# Reading a nanobody interface with a Uma2 family endonuclease

The target is a Uma2 family endonuclease from Chloroflexineae: MPTITAPPAPAPPAPPSDYSVLPAPAQAWTEADLLRLGHDDHRQYELVRGELRQMSPANSVHGNLEFRFAVALGKYLEQHPLGEGYTGDTGFQLSAEPLTIRSPDLAFIRTERLPTGSRPAFLPLAPDLVIEIVSPSESARTIAEKVSDYLAAGTRLLWIVYPEQQHVHEYRAAHAFHIYHAGDTLDGRDVLPGFRFALAALFG

The starting nanobody, numbered sequentially along its chain: QLQLVESGGGLVQAGGSMRLSCAASGSIYSGIMGWHRQAPGKQRELVAAIKRNNTFYDDSVKGRFTISRDNTKNTVYLQMNSLKVEDTAVYYCARTGTGGITFSYWGQGTQVTVSS

Predicted structure:
């Protein structure tokens, strides 16, 4: 077969992206830059390996599932004051170099890991538990990237919630990977001892 | 800091209605606002909560109680209908810390007494 000698055709249009990338400034994006942008409550931004990403807005189904989960976790923590839980308004620095700051839909950190004294704007640690609720616009590549980032940073329990399929994919830092279906119950394991959350209460 | 003041409690006959109000000294938009109640000898329990456009109700009050808010007045309401003697409690307005999911700001409470 003769080799192709013509310049390649223009790339086909990329699939729709689930985020936009803001152009890098002359100096690298910083934590302070992310804080300034975060003042707009209609926009969500993350830093991923120095790249500033503007995330697509969540829909009402995503917001409702997030709230149901937040209430269940909050009730548990009121009875078991093991640490602090956070909604998607909180950012976590997963890596300093390259700078990575993500804002998971829900997070939990054990008390002994929390900073004493003044709190920085973004907590410089991976949460012990992360919950991410997949929006319809999020690609499988973006989800895999998030999973890799949290596990590499030391998250111990990660629940990826798929509203359309009514599945939860559980990732652990060690060797566990498990898929929960709509009739199942999530288990907080050693991260949230005694926490159980029936998926019928989440998806029902 | 953030201060929460409940009002609207009192005595009401079973089957009656009552509206509680919670005036906040600052913005209530970014946190979870909740109503808790505590009957004598019992633990304080979450009755209703609101964040943005999402609401939560305990099963014991679902269909009878409605939480709402007015962001321009920084006020949260609990409309309580079809009241039962079991609803007798001190009702507390509460707010989570910014970004948090556990309640850290509490009002002083308002007594609701439902007589048979």
């Amino acid at each position: 077969m003769p080799t192709i000698t013509a310049p390649p055709a223009p790339a086909p249009p990329a699939p729709p992206s689930d985020y936009s990338v803001l152009p890098a400034p002359a100096q690298a994006w910083t934590e302070a830059d992310l804080l300034r942008l975060g003042h707009d409550d209609h926009r969500q931004y993350e830093l991923v390996r120095g790249e500033l990403r503007q995330m697509s807005p969540a829909n009402s189904v995503h917001g409702n599932l997030e709230f149901r989960f937040a209430v269940a976790l909050g009730k548990y923590l009121e009875q078991h004051p093991l640490g602090e839980g956070y909604t998607g308004d909180t950012g976590f620095q997963l890596s300093a170099e390259p700078l990575t700051i993500r804002s998971p839909d829900l997070a939990f950190i054990r008390t002994e890991r929390l900073p004493t004294g003044s709190r920085p704007a973004f907590l410089p640690l991976a949460p012990d538990l992360v919950i991410e609720i997949v929006s319809p616009s999020e690609s499988a590549r973006t989800i895999a990237e998030k999973v890799s980032d949290y596990l590499a940073a030391g998250t111990r329990l990660l629940w990826i919630v798929y509203p359309e399929q009514q599945h939860v994919h559980e990732y652990r830092a060690a060797h566990a990977f498990h898929i929960y279906h709509a009739g199942d119950t999530l288990d907080g394991r050693d991260v949230l001892p005694g926490f159980r959350f029936a998926l019928a209460a989440l998806f029902g | 800091q953030l201060q929460l003041v409940e009002s609207g409690g009192g005595l009401v006959q079973a089957g009656g209605s009552m509206r509680l109000s919670c005036a906040a000294s600052g913005s209530i938009y970014s946190g979870i606002m909740g109503w808790h109640r505590q009957a004598p000898g019992k633990q304080r329990e979450l009755v209703a909560a609101i964040k943005r456009n999402n609401t939560f109700y305990d099963d014991s009050v679902k269909g009878r109680f409605t939480i709402s808010r007015d962001n321009t007045k920084n006020t949260v309401y609990l409309q309580m209908n079809s009241l039962k003697v079991e609803d007798t409690a001190v009702y507390y307005c509460a707010r989570t810390g910014t970004g948090g999911i556990t309640f850290s700001y509490w009002g002083q409470g308002t007594q609701v007494t439902v007589s048979s």

Nothing here has been measured: the structures are predictions, and every statement about binding is inferred from them.

## CDR3 and CDR2

What happens if the binder's CDR3 loses a single carbon, through I101→V? The isoleucine rests against the target's L73, G74, L77, G85 and Y86, and its backbone hydrogen-bonds to that of G85.

The variant is predicted to bind better and becomes the parent, the design on which further replacements are made. Valine keeps the backbone bond, gives up L77 and Y86, and picks up A70. A shorter side chain may settle more easily between the target's helix and strand.

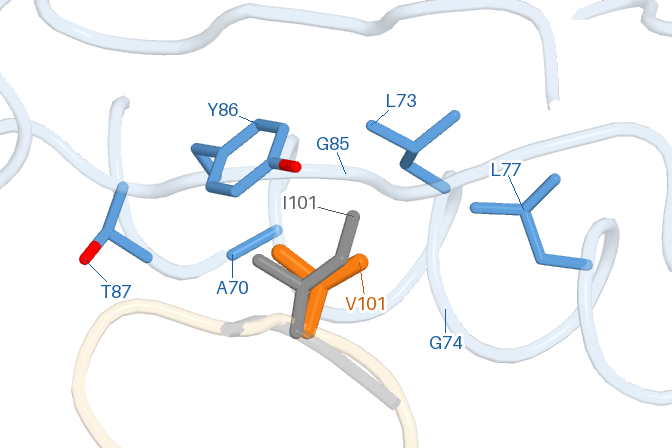
I101→V, with the old side chain gray, the new one orange, and target residues including A70, L73, G74 and G85 blue. Only one of the repeated predictions is pictured each time, with dashes for its possible hydrogen bonds; the text follows the consensus of the predictions, so the two can differ.

In CDR2, I50 only grazes the target's F67. What does removing its side chain with I50→G do?

It is expected to enhance affinity, and G50 joins the parent. Contact with F67 stays marginal, but the binder's framework residue H36 gains a hydrogen bond to the target's E78. The effect may be indirect, with glycine letting the nanobody sit a little differently.

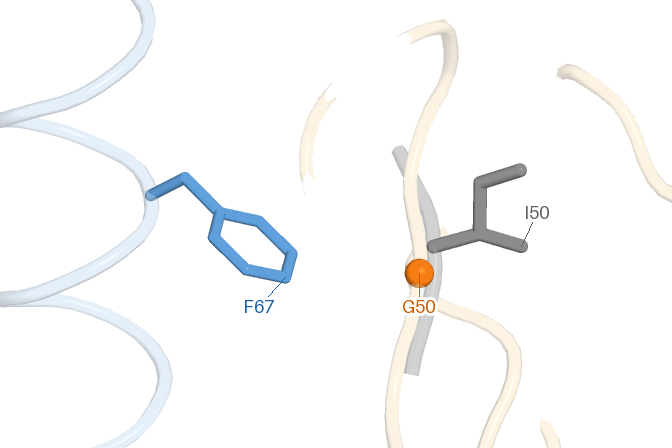
I50→G beside the target's F67.

Back in CDR3, G100 makes only faint contact with the target's G85 and T87. How does G100→R fare?

This is a predicted gain, and it is carried forward. Arginine forms a salt bridge with the target's E84 and lies against Y86, although it also approaches the positive charge of R119. The new contacts presumably outweigh any repulsion.

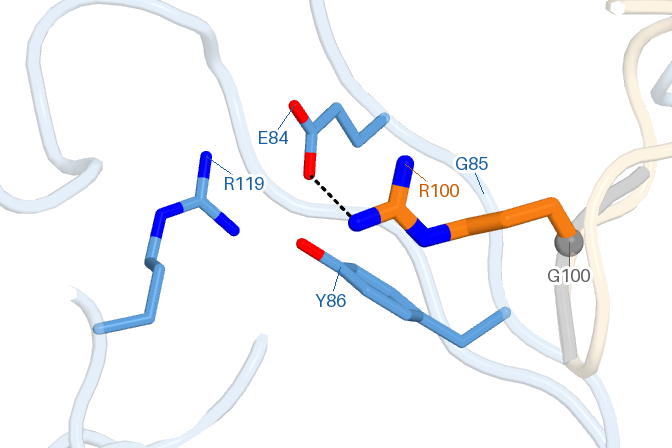
G100→R with the target's E84, G85, Y86 and R119.

## Along the target's helical face, from N64 to E78

The binder's F103 hardly reaches the target's E78. Does F103→L, one hydrophobic residue for another, matter?

The variant is a poorer predicted binder, so the parent stays. Leucine brushes E78 just as lightly, and the contacts do not explain the loss.

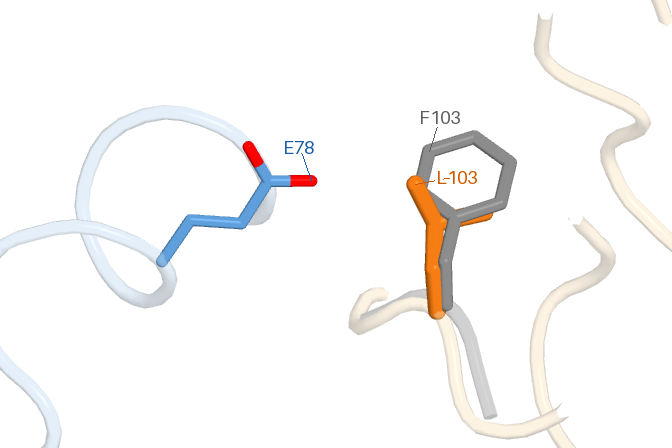
F103→L near the target's E78.

What about A49→Y, which puts an aromatic ring where the parent's CDR2 alanine just skims the target's F67 and V71?

It is expected to hurt badly, and A49 is retained. Tyrosine does press against both residues, but the binder's H36 loses its bond to E78, and its F56 comes away from the target's K75. The bulk probably pushes the surrounding interface out of place.

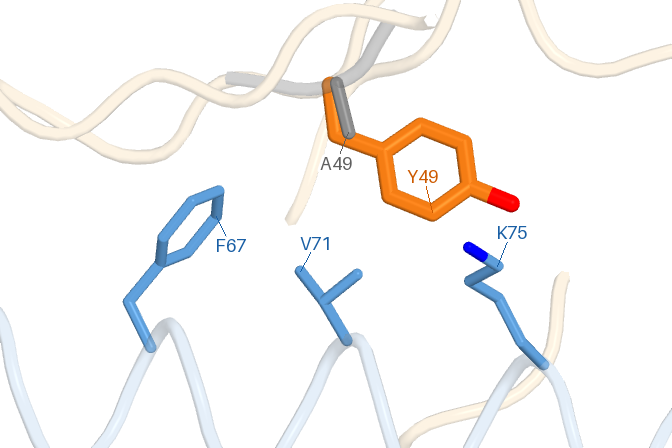
A49→Y with the target's F67, V71 and K75.

N54 in CDR2 hydrogen-bonds to the target's N64 and sits against both N64 and F67. What follows from shortening it with N54→S?

Predicted binding is about the same, and the parent is unchanged. Serine reproduces these contacts, which suggests that a smaller polar residue can do the same job.

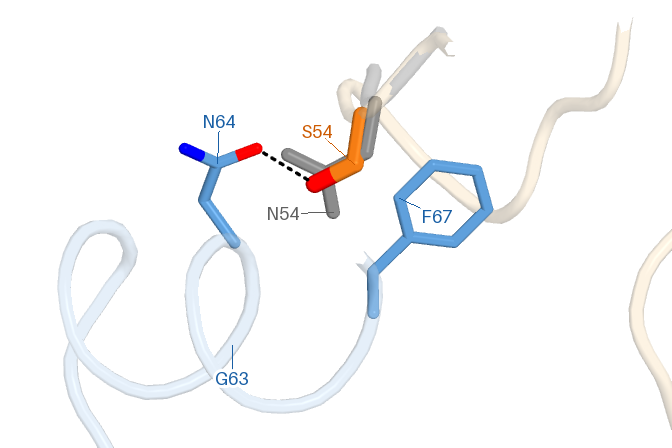
N54→S with the target's G63, N64 and F67.

How does CDR3 respond to T102→Y, where the threonine leans on the target's L77?

The replacement is expected to reduce affinity and is dropped. Tyrosine lies against the target's E78 instead of L77. Exchanging a hydrophobic partner for a charged one may be a poor trade.

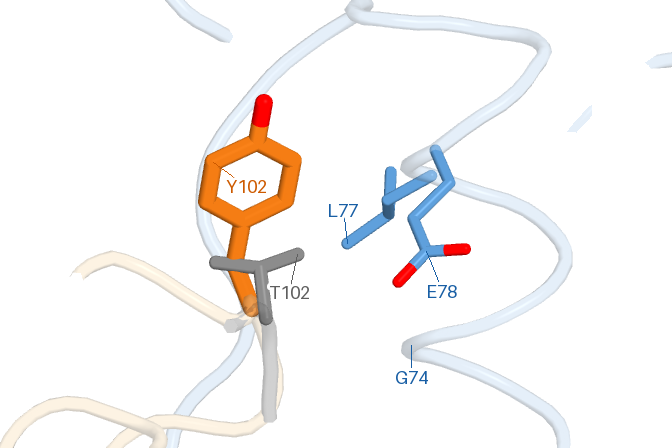
T102→Y with the target's G74, L77 and E78.

Suppose the binder's F103, with its glancing contact to E78, turns polar. What does F103→N bring?

There is little predicted change, so F103 stays. Asparagine hydrogen-bonds to E78, with backbone participation as well. The binder's R44 gains a backbone hydrogen bond to the target's Q79, and its T102 now meets E78, but the H36 bond disappears. New polar contacts may only repay the cost of taking those groups out of water.

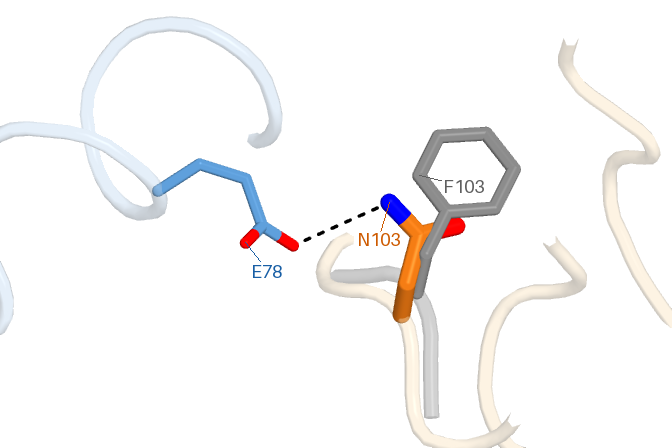
F103→N beside the target's E78.

## Around F67 and the cleft between helix and strand

The parent's G50 is only just in touch with the target's F67. What if G50→P puts the most constrained residue in place of the most flexible?

The variant is predicted to bind far worse and is set aside. No reliable bound arrangement emerges, so there are no contacts to interpret. Proline restricts the backbone and lacks an amide hydrogen, either of which could disturb CDR2.

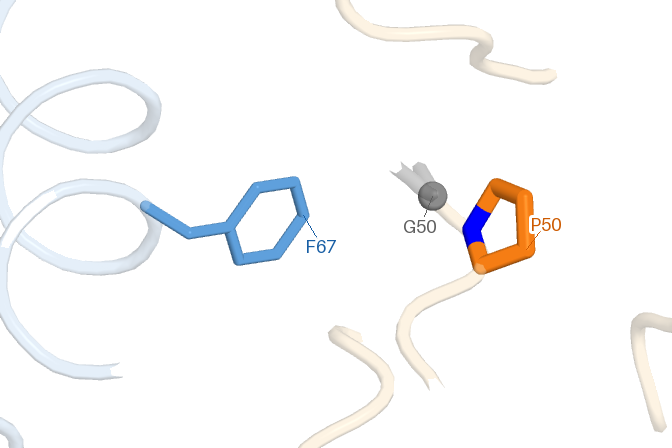
G50→P with the target's F67.

The binder's V101 nestles among the target's A70, L73, G74 and G85, bonded backbone to backbone with G85. Where does V101→L lead?

It leads to a predicted loss, and valine remains. Leucine reaches Y86 but loses both G74 and the backbone bond. Since isoleucine also trails valine, the cleft seems to prefer a compact side chain.

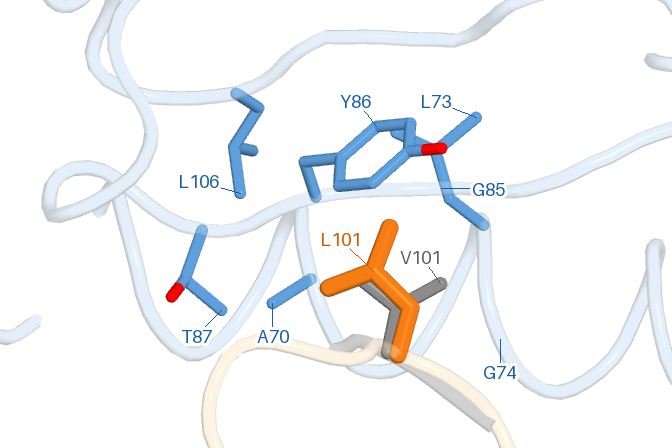
V101→L among target residues including A70, L73, G74, G85 and Y86.

What is the effect of T55→V, which swaps a hydroxyl for a methyl on a CDR2 residue that scarcely meets the target's F67?

It is expected to make little difference and is not kept. Valine is equally peripheral, so the hydroxyl probably contributes little to the interface.

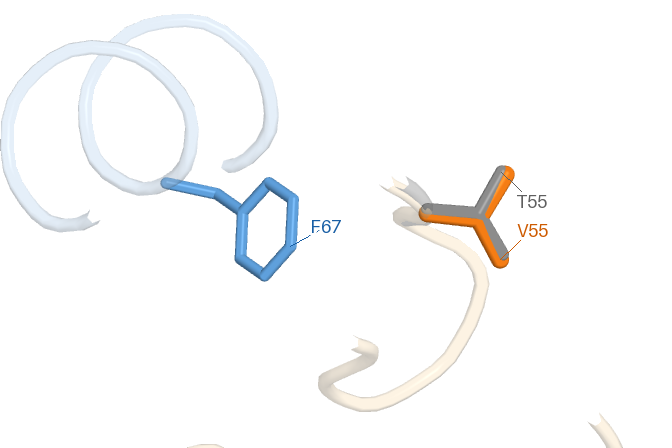
T55→V near the target's F67.

The binder's N54 touches the target's N64 and F67 and hydrogen-bonds to N64. What happens when N54→L makes it nonpolar?

Predicted affinity holds about level, and the parent keeps asparagine. Leucine loses the hydrogen bond while still resting on both residues. That bond appears dispensable, at least when the packing is preserved.

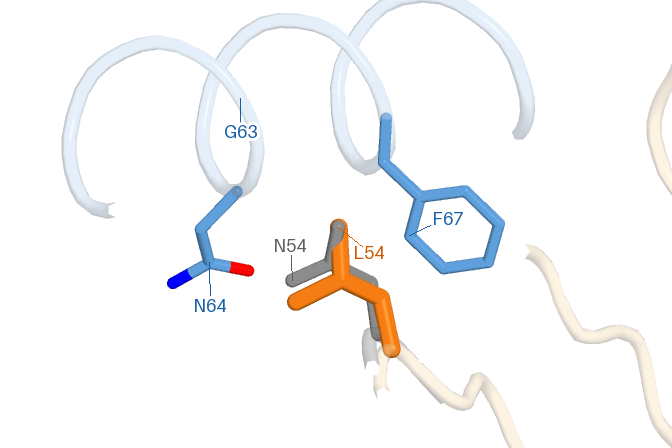
N54→L with the target's G63, N64 and F67.

In CDR2, K51 lies along the target's F67. How does a ring compare, as in K51→F?

The two are comparable predicted binders, so lysine stays. Phenylalanine also contacts F67, while the binder's F56 loses touch with the target's K75. The hydrocarbon part of lysine may already supply what F67 needs here.

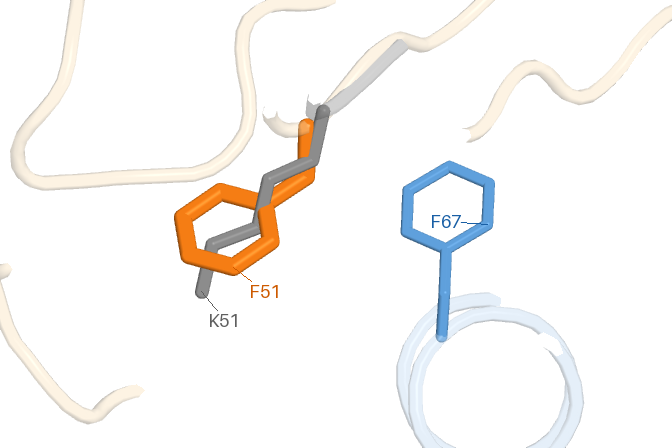
K51→F against the target's F67.

## CDR1 and a return to CDR3

I28 in CDR1 has no consistent contact with the target. What comes of trimming it with I28→V?

Modelled binding is essentially unchanged, and so is the parent. Valine finds no lasting partner either, as befits a position outside the interface.

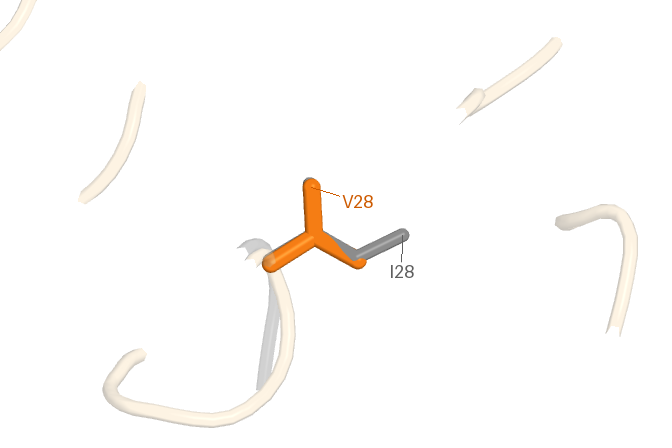
I28→V, with no target residue close enough to be drawn.

And F103→H, which offers a polar ring where the binder's phenylalanine lightly brushes the target's E78?

The prediction is roughly a tie, and the replacement is not adopted. Histidine rests on E78 and hydrogen-bonds to it much as asparagine does, again with the binder's R44 reaching Q79 and its T102 reaching E78. This time the H36 bond survives, so its loss is unlikely to be all that holds the asparagine variant back.

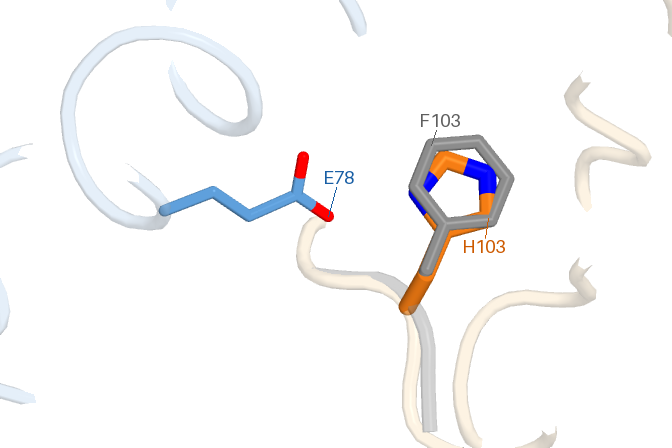
F103→H beside the target's E78.

What does V101→E do, bringing a charge to where the binder's valine meets A70, L73, G74 and G85?

It is expected to reduce affinity sharply and is discarded. Glutamate extends to the target's Y86, T87 and L106 and hydrogen-bonds to the Y86 backbone, while the binder's T102 takes over the contact with G74. However, the G85 backbone bond and the H36 bond to E78 are gone. Burying a charge in this largely nonpolar cleft probably costs much more than the added contacts return.

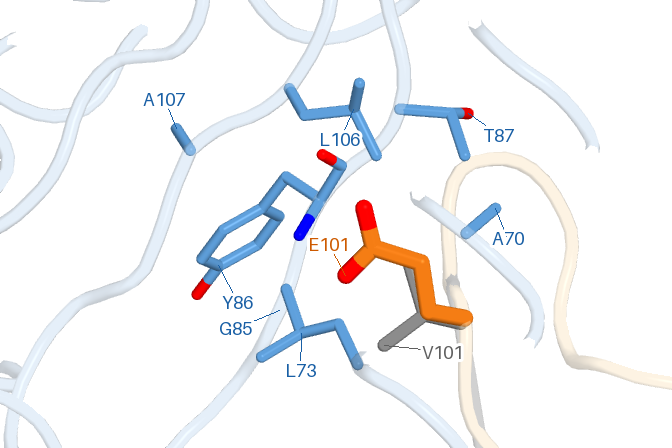
V101→E among target residues including A70, L73, Y86, T87 and L106.

The parent's R100 pairs with the target's E84, rests on Y86 and sits near R119. How does an uncharged aromatic do there, with R100→Y?

It is predicted to bind about as well, and arginine stays. Tyrosine keeps the Y86 contact, shedding both the salt bridge and the like-charge encounter. Covering Y86 may therefore be the main advantage over glycine, with arginine's attraction and repulsion roughly cancelling.

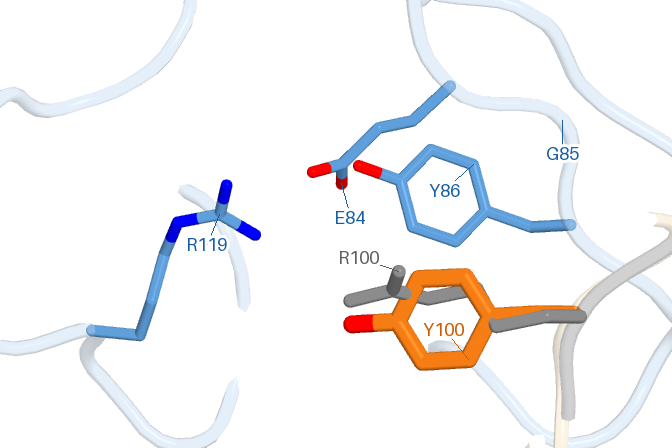
R100→Y with the target's E84, G85, Y86 and R119.

## The interface as a whole

The best design of the series carries I50→G, G100→R and I101→V, and is a far better predicted binder than the start: QLQLVESGGGLVQAGGSMRLSCAASGSIYSGIMGWHRQAPGKQRELVAAGKRNNTFYDDSVKGRFTISRDNTKNTVYLQMNSLKVEDTAVYYCARTGTGRVTFSYWGQGTQVTVSS

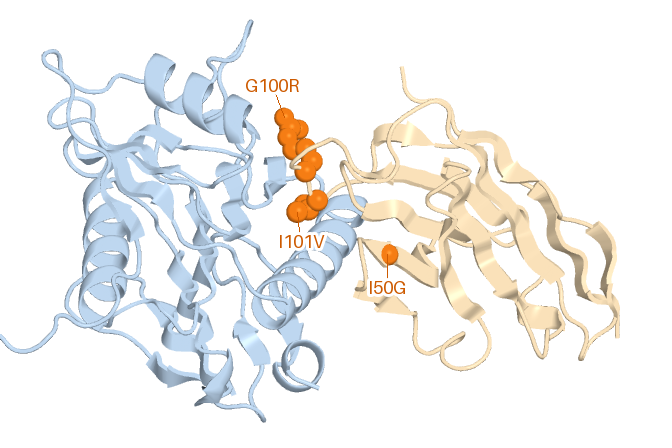
The final complex, with the target pale blue, the binder pale orange and the side chains that differ from the start as orange spheres.

The predictions favor a CDR3 whose backbone pairs with the target's, G99 with T87 and V101 with G85. Position 101 does best with compact, hydrophobic valine. Position 100 benefits from a side chain that covers the target's Y86, whether arginine or tyrosine, and at 102 threonine against L77 is preferred to tyrosine.

On the helical face, the binder's I32, K51, N54 and F56 surround F67, with F56 extending to V71 and K75. Positions 51 and 54 accept different chemistries that maintain this packing. Nearby, the predictions favor small residues, alanine at 49 and glycine at 50. The framework's H36, Q43 and L46 add contacts with the target's E78, Q79 and K75, respectively.

The replacements most strongly disfavored are a bulky ring at 49, proline at 50 and a negative charge at 101, while leucine at 101 or 103 is also expected to hurt. Extra hydrogen bonds around the target's E78 are tolerated but bring no predicted gain.